# Mutating an antibody against an IDEAL domain protein

The target is an IDEAL domain-containing protein from Planococcaceae.

Target sequence: MIELYQKLWPQRAATAQIRTQEELEKYMLIELNDELTHPRVRKSKQQKLDLALLRISESDLSESEKTSLAALYKKLASQ

Starting Fv, with heavy (HC) and light (LC) chains each numbered sequentially: VH: EVQLVESGGGLVQPGGSLRLSCAASGFTFSDYIMNWVRQAPGKGLEWVSWILLKRLIIYYADSVKGRFTISRDNAKNSLSLQMNSLRDEDTAVYYCARKLAKRRDYAMDVWGQGTTVTVSS VL: DIQMTQSPSSVSASVGDRVTITCRASQGIGSGLAWYQQKPGKAPKFLIYAASNLASGVPSRFSGSGSGTDFTLTISSLQPEDFATYYCLQRYTPRWTFGGGTKVEIK

Structure prediction before any mutation:
Amino acid sequence: MIELYQKLWPQRAATAQIRTQEELEKYMLIELNDELTHPRVRKSKQQKLDLALLRISESDLSESEKTSLAALYKKLASQ
Amino acid sequence: EVQLVESGGGLVQPGGSLRLSCAASGFTFSDYIMNWVRQAPGKGLEWVSWILLKRLIIYYADSVKGRFTISRDNAKNSLSLQMNSLRDEDTAVYYCARKLAKRRDYAMDVWGQGTTVTVSS
Amino acid sequence: DIQMTQSPSSVSASVGDRVTITCRASQGIGSGLAWYQQKPGKAPKFLIYAASNLASGVPSRFSGSGSGTDFTLTISSLQPEDFATYYCLQRYTPRWTFGGGTKVEIK
Repeated sequence: MIELYQKLWPQRAATAQIRTQEELEKYMLIELNDELTHPRVRKSKQQKLDLALLRISESDLSESEKTSLAALYKKLASQ
Repeated sequence: EVQLVESGGGLVQPGGSLRLSCAASGFTFSDYIMNWVRQAPGKGLEWVSWILLKRLIIYYADSVKGRFTISRDNAKNSLSLQMNSLRDEDTAVYYCARKLAKRRDYAMDVWGQGTTVTVSS
Repeated sequence: DIQMTQSPSSVSASVGDRVTITCRASQGIGSGLAWYQQKPGKAPKFLIYAASNLASGVPSRFSGSGSGTDFTLTISSLQPEDFATYYCLQRYTPRWTFGGGTKVEIK
């Protein structure tokens, strides 16, 4: 799973330091909550999920890889 | 030769249902995001829905959400649109269109010729 | 959803004229914009992707420019076969939106 996420974001240096599933999910939740953006201009969790799913759709990941990563994003967004 | 052929259009009363189909040939169907786009008489284009992965990656325009269901069968190279609770404003030509998923920079490149849906009392 | 506003709604021009059509997004869409040409009774034809790249088989008199919110389609020397309606499409967010269209009429 970590490797699939890294393929999705090859230009994010911080993703190269993810070592565990727990670290991955924490990083993904920071993304979904738009936590690194100023609070006054943050996108909603649904907007961030939609952008992530579009990026997955348009990636060169395999169908099974897209399925796995999309399912994880949806699980985390529902929390 | 790449082809998309829509079928299943017709005349239906308000509140009725209709199922559109799109037969695809000449390309690897599973590589594509598949779309429905409609055009009411004398009006512009309106994107309706697209699908890449059943149950996981499907999007609808607000105007049809809850009433229309997009589906695909990659084994049969077919795209479908189940339309329920039809309204007068759903009257349009419905186009099937493909978008190569792996080309982030692309958009819908091949379209069918459309099938006409008329919702009239 | 992102609203796409096209202008003008129609333009009349002569063969050989330079025609410019604009499209404005209600929020930034990077270069996530395509242009389509549609003739009466026909399906739309893919013209430009990623704001500025010509689709296969599109004549070089067509060009696209812009990024962010403001985009332009230019026909450098209008030909009789360019009589059509032109639509922009944003595909930056998953719920794609078309502009209202610009009808190009040949005098």

Every structure and outcome here comes from computational prediction rather than measurement.

## HC R55D/K102R/R104K

Q: What does altering charged residues in CDR-H2 and CDR-H3 do?

A: The design ranks higher and becomes the reference. HC R104 lies against target E58 and the like-charged target R55, whereas K104 only grazes E58. HC positions 55 and 102 stay peripheral. Reduced repulsion may help, but no mutation is isolated.

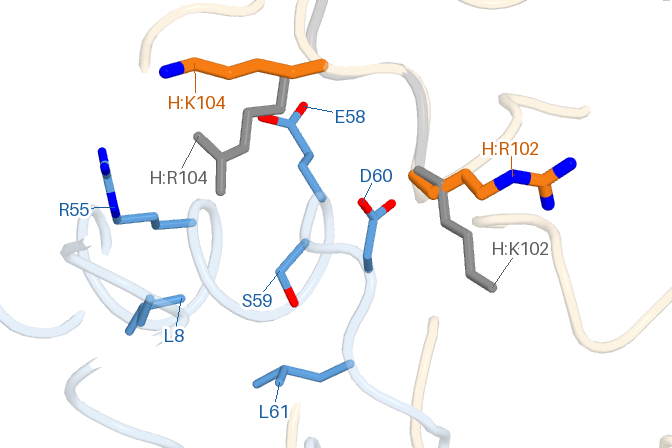
HC R104K/K102R near target R55 and E58 to D60, with old side chains gray, new ones orange and target residues blue. Here and below, any dashes link polar atoms that lie close in one sampled model; only those that persist from model to model count as bonds in the text.

## HC Y59H

Q: How does histidine compare with tyrosine in CDR-H2?

A: It ranks about the same, so the reference stands. H59 still rests on target D50 but loses the hydrogen bond, and HC K99 loses its salt bridge to target E58. New packing by HC L56 and I57 may compensate.

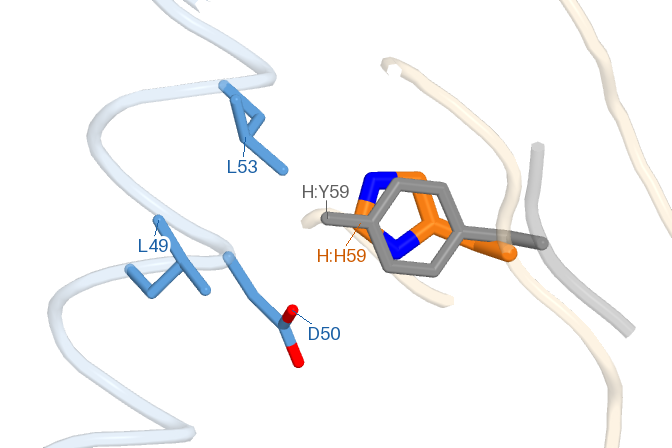
HC Y59H beside target L49, D50 and L53.

## HC L56Y/Y59A and LC R91Y

Q: What if CDR-H2 and CDR-L3 change together?

A: This is predicted to weaken binding greatly. In the reference, HC L56 sits against target T67 and A71, HC Y59 hydrogen-bonds to target D50, and LC R91 forms a salt bridge with target E58. The mutant cannot be placed reliably, so crowding at 56 and the missing charge at 91 are only suspects.

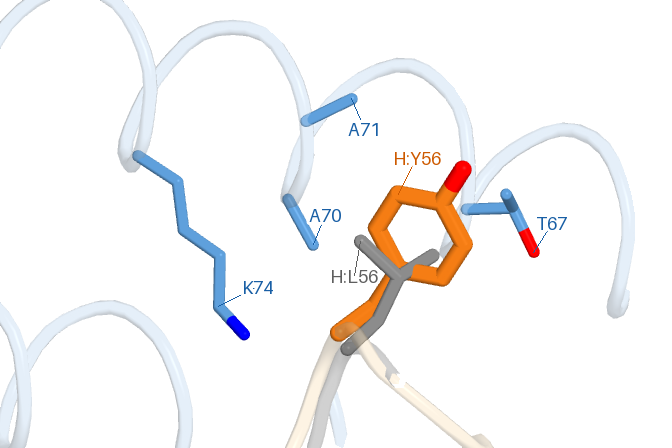
HC L56Y beside target T67, A70, A71 and K74.

## HC A101V/R102G/D105N

Q: How does this reworking of CDR-H3 fare?

A: It ranks far lower. HC A101 and R102 only brush the target around S57 and E58, and HC D105 makes no lasting contact. With the mutant's placement uncertain, these sparse contacts do not explain the drop.

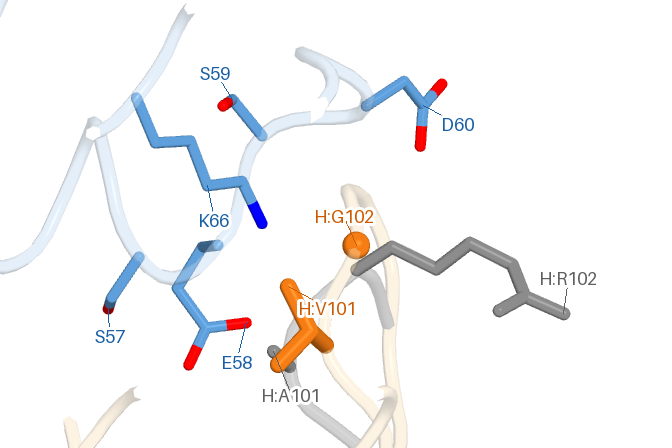
HC R102G/A101V near target S57 to D60 and K66.

## HC L52W/L56V/I57L

Q: What comes of exchanging hydrophobic side chains in CDR-H2?

A: The design underperforms badly in silico. Originally HC L52 meets target S57, HC L56 meets T67 and A71, and HC I57 meets A70. No dependable complex emerges afterward, suggesting that these helical surfaces need particular shapes as well as hydrophobicity.

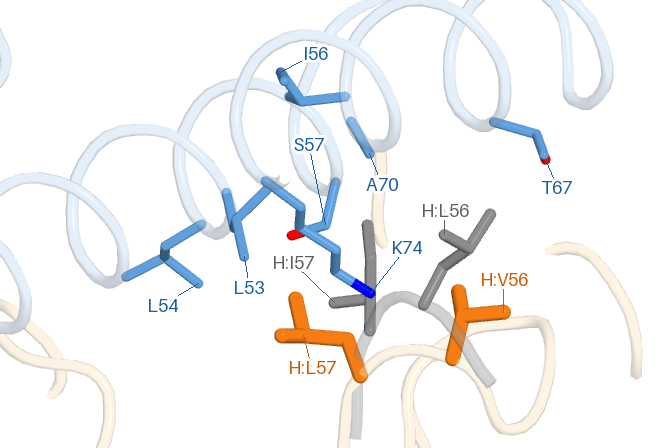
HC L56V/I57L near target L53, S57, T67, A70 and K74.

## LC P94L

Q: What happens when a CDR-L3 proline becomes leucine?

A: The mutation is computed to be unfavorable. Both residues lie against target D50 and L54. Although contacts appear elsewhere, HC W50 leaves target L54, HC L53 leaves target E63, and HC K99 loses its salt bridge. Proline's rigidity may keep the two chains aligned on the target.

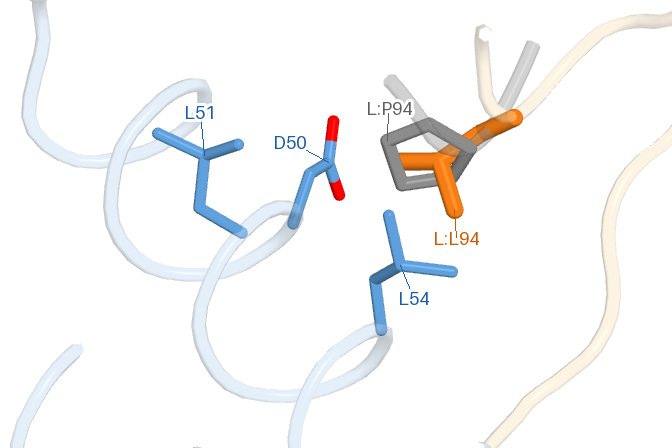
LC P94L beside target D50, L51 and L54.

## HC I33Y/Y59D and LC R91L

Q: What follows from mutating CDR-H1, CDR-H2 and CDR-L3 at once?

A: Binding is predicted to diminish sharply. HC Y59D puts an acid where tyrosine bonds to target D50, LC R91L removes a charge partner of target E58, and HC I33Y adds bulk near target S57. Each could contribute, but the resulting geometry is unresolved.

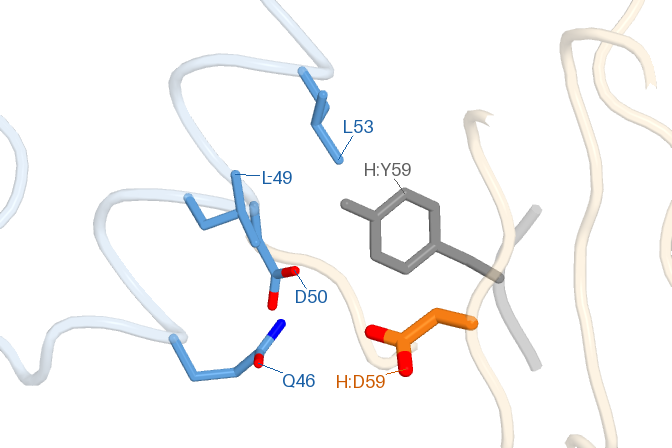
HC Y59D beside target Q46, L49, D50 and L53.

## HC A101V

Q: What does this CDR-H3 mutation do alone?

A: It ranks far lower. Alanine skims target S57, E58 and K66, while the valine design has no trustworthy placement. A branched side chain may crowd this spot or distort the loop. This alone could account for the drop with HC A101V/R102G/D105N, without showing that the other mutations are harmless.

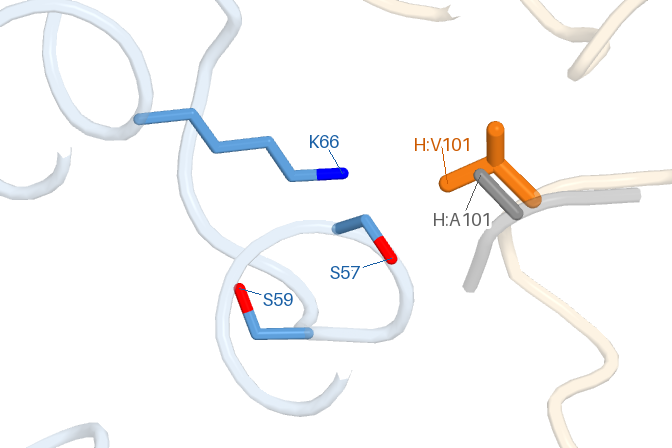
HC A101V near target S57, S59 and K66.

## HC L52Y/K99Y and LC Y92I

Q: What if CDR-H2 and CDR-H3 each gain a tyrosine while CDR-L3 loses one?

A: The combination is predicted to strengthen binding and becomes the reference. HC Y52 keeps leucine's contact with target S57 and adds packing and a hydrogen bond to K66. HC Y99 replaces a salt bridge to target E58 with a hydrogen bond. Tyrosine plausibly suits these long, charged side chains by offering both a ring and a hydroxyl. LC position 92 remains marginal, and individual contributions cannot be separated here.

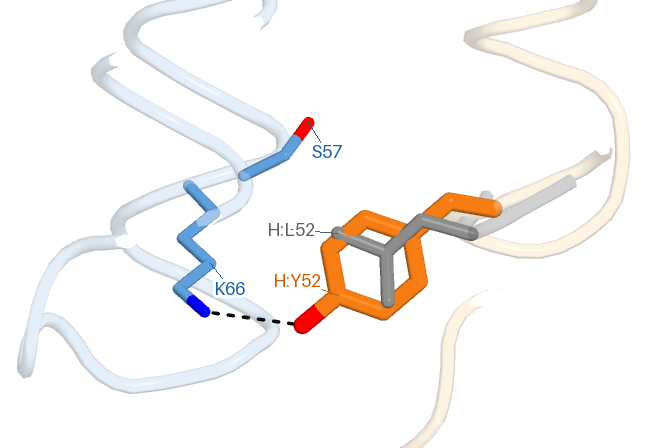
HC L52Y beside target S57 and K66.

## HC Y99N

Q: How does a smaller polar residue fare at this CDR-H3 position?

A: It is computed to be strongly unfavorable. The hydrogen bond to target E58 disappears, and HC A101 and Y106 also lose their packing there, although HC K104 gains some. Asparagine is probably too short to reach the glutamate that lysine and tyrosine both engage.

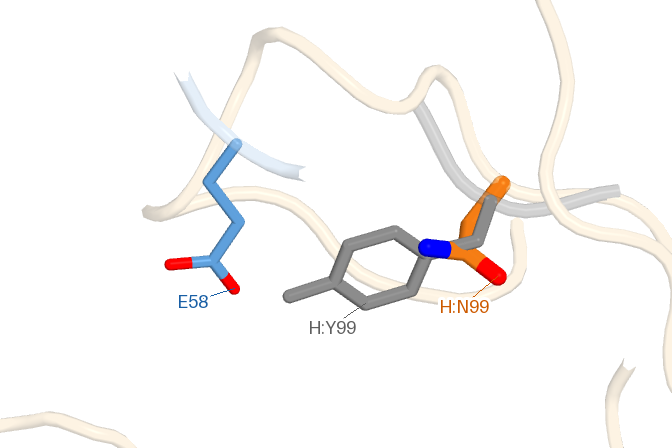
HC Y99N with target E58.

## HC L56V/A101S and LC R95P

Q: What do valine, serine and proline bring to these loops?

A: The design ranks far lower. HC L56V shortens a side chain spanning target T67, A70 and K74, while HC A101S adds a hydroxyl where alanine meets target E58. LC R95 has no persistent contact, but proline could reshape CDR-L3. Without a reliable complex, the cause remains open.

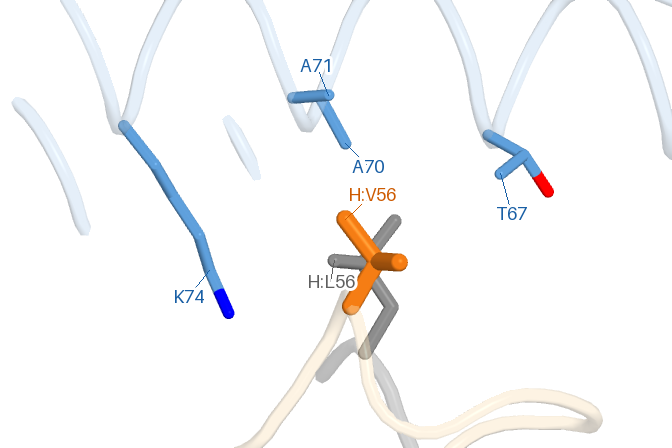
HC L56V beside target T67, A70, A71 and K74.

## LC R91E

Q: What does reversing a CDR-L3 charge do?

A: It is predicted to weaken binding severely. Arginine pairs with target E58, and with glutamate the antibody finds no well-defined position. Attraction presumably turns into repulsion, arguing for a positive charge here.

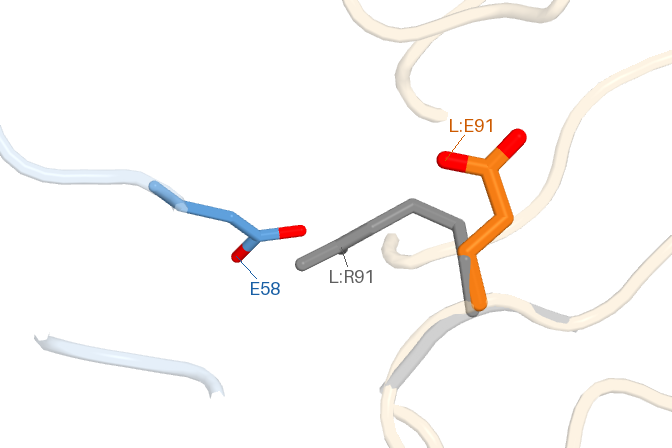
LC R91E near target E58, with the mutant superimposed on the reference pose.

## HC L53D/L56I/Y106F

Q: How does a new acid fare alongside two conservative mutations?

A: The design underperforms by a wide margin in silico. HC L53 lies along target E63 and K66, so aspartate could sacrifice packing and repel E63. HC L56I moves a branch point near target T67, and HC Y106F removes a CDR-H3 hydroxyl from a ring contacting target E58. The new arrangement is too uncertain to apportion blame.

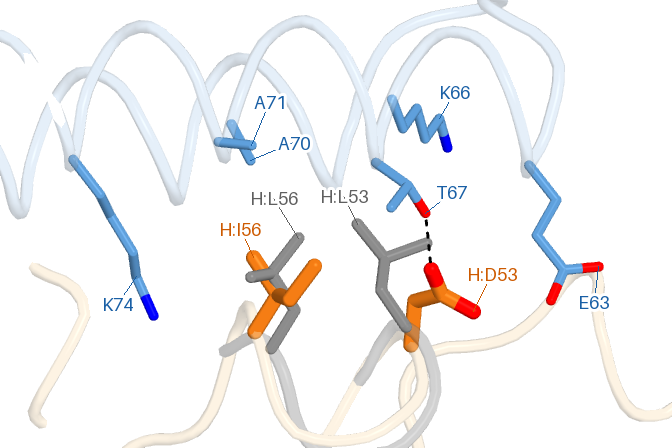
HC L56I/L53D near target E63, K66, T67, A70 and K74.

## HC S30Q/Y52K/L53D

Q: What if CDR-H2 gains charges while a CDR-H1 serine becomes glutamine?

A: This is computed to be highly unfavorable. HC S30 hardly reaches target E63, but HC Y52 and L53 both rest on target K66. No credible binding mode emerges. Lysine near target K66 and aspartate near target E63 could each replace packing with repulsion.

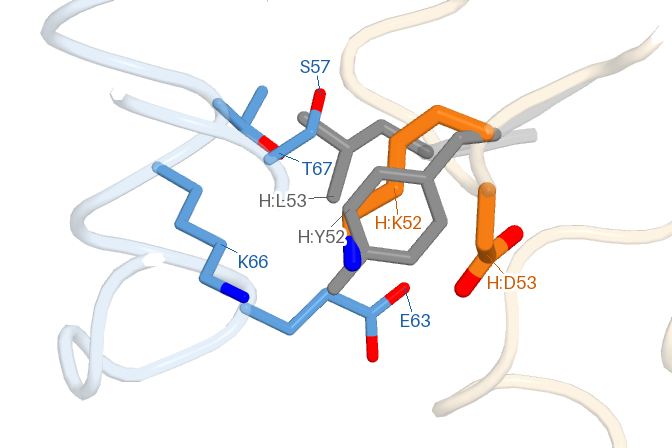
HC Y52K/L53D superimposed on the reference pose, near target S57, E63, K66 and T67.

## LC I92Y

Q: What does restoring the CDR-L3 tyrosine do?

A: The design outperforms the reference in silico and replaces it. Either residue only grazes target L51 and L54, and HC L56 loses its packing against target A70, so contacts do not explain the gain. The result does imply that the earlier improvement comes from the HC L52Y/K99Y pair.

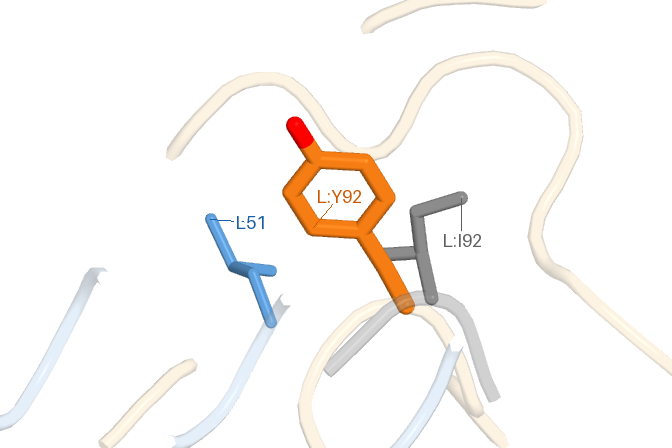
LC I92Y beside target L51.

## HC I33L

Q: How does leucine compare with isoleucine in CDR-H1?

A: It ranks far lower. The faint contact with target S57 fades, and HC Y99 loses its packing against target E58, even as HC Y52 gains contacts with target E63. Isoleucine may help position these tyrosines.

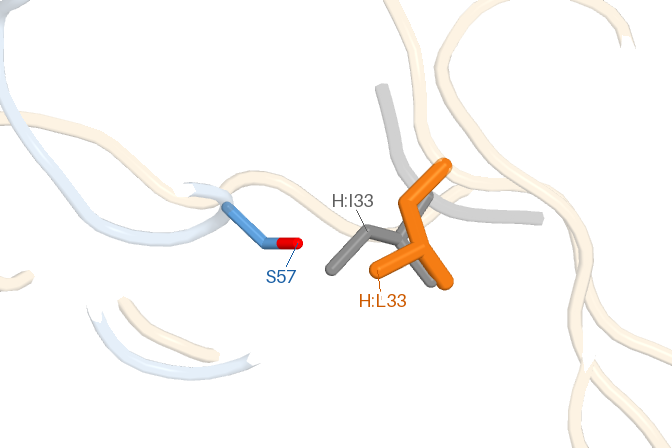
HC I33L near target S57.

## The final design and what the target favors

The best design carries HC L52Y/R55D/K99Y/K102R/R104K with the original LC. It ranks far higher than the start, and its interface is predicted with moderate confidence.

Final sequence: VH: EVQLVESGGGLVQPGGSLRLSCAASGFTFSDYIMNWVRQAPGKGLEWVSWIYLKDLIIYYADSVKGRFTISRDNAKNSLSLQMNSLRDEDTAVYYCARYLARRKDYAMDVWGQGTTVTVSS VL: DIQMTQSPSSVSASVGDRVTITCRASQGIGSGLAWYQQKPGKAPKFLIYAASNLASGVPSRFSGSGSGTDFTLTISSLQPEDFATYYCLQRYTPRWTFGGGTKVEIK

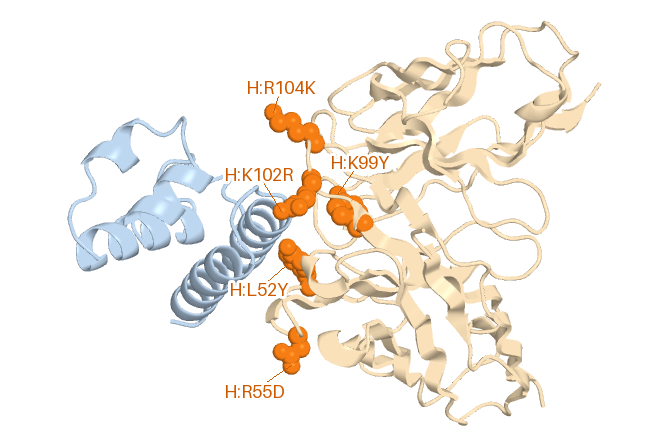
The whole final complex, with the target pale blue, the binder pale orange and side chains that differ from the start as orange spheres.

The predictions favor surrounding target E58 with a positive charge at LC R91, a long hydrogen-bond donor at HC Y99, a small residue at HC A101 and a ring at HC Y106.

In CDR-H2, they favor HC Y52 against target S57 and K66, HC L53 along target E63 and K66, and HC L56 along target T67 and K74, though these positions are only tested in combinations. Target D50 is covered by LC P94 and HC Y59, with histidine tolerated at the latter.

They disfavor like charges facing the target, especially glutamate at LC 91, along with valine at HC 101, asparagine at HC 99 and leucine at LC 94. Even HC I33 and LC Y92, which scarcely meet the target, are best kept.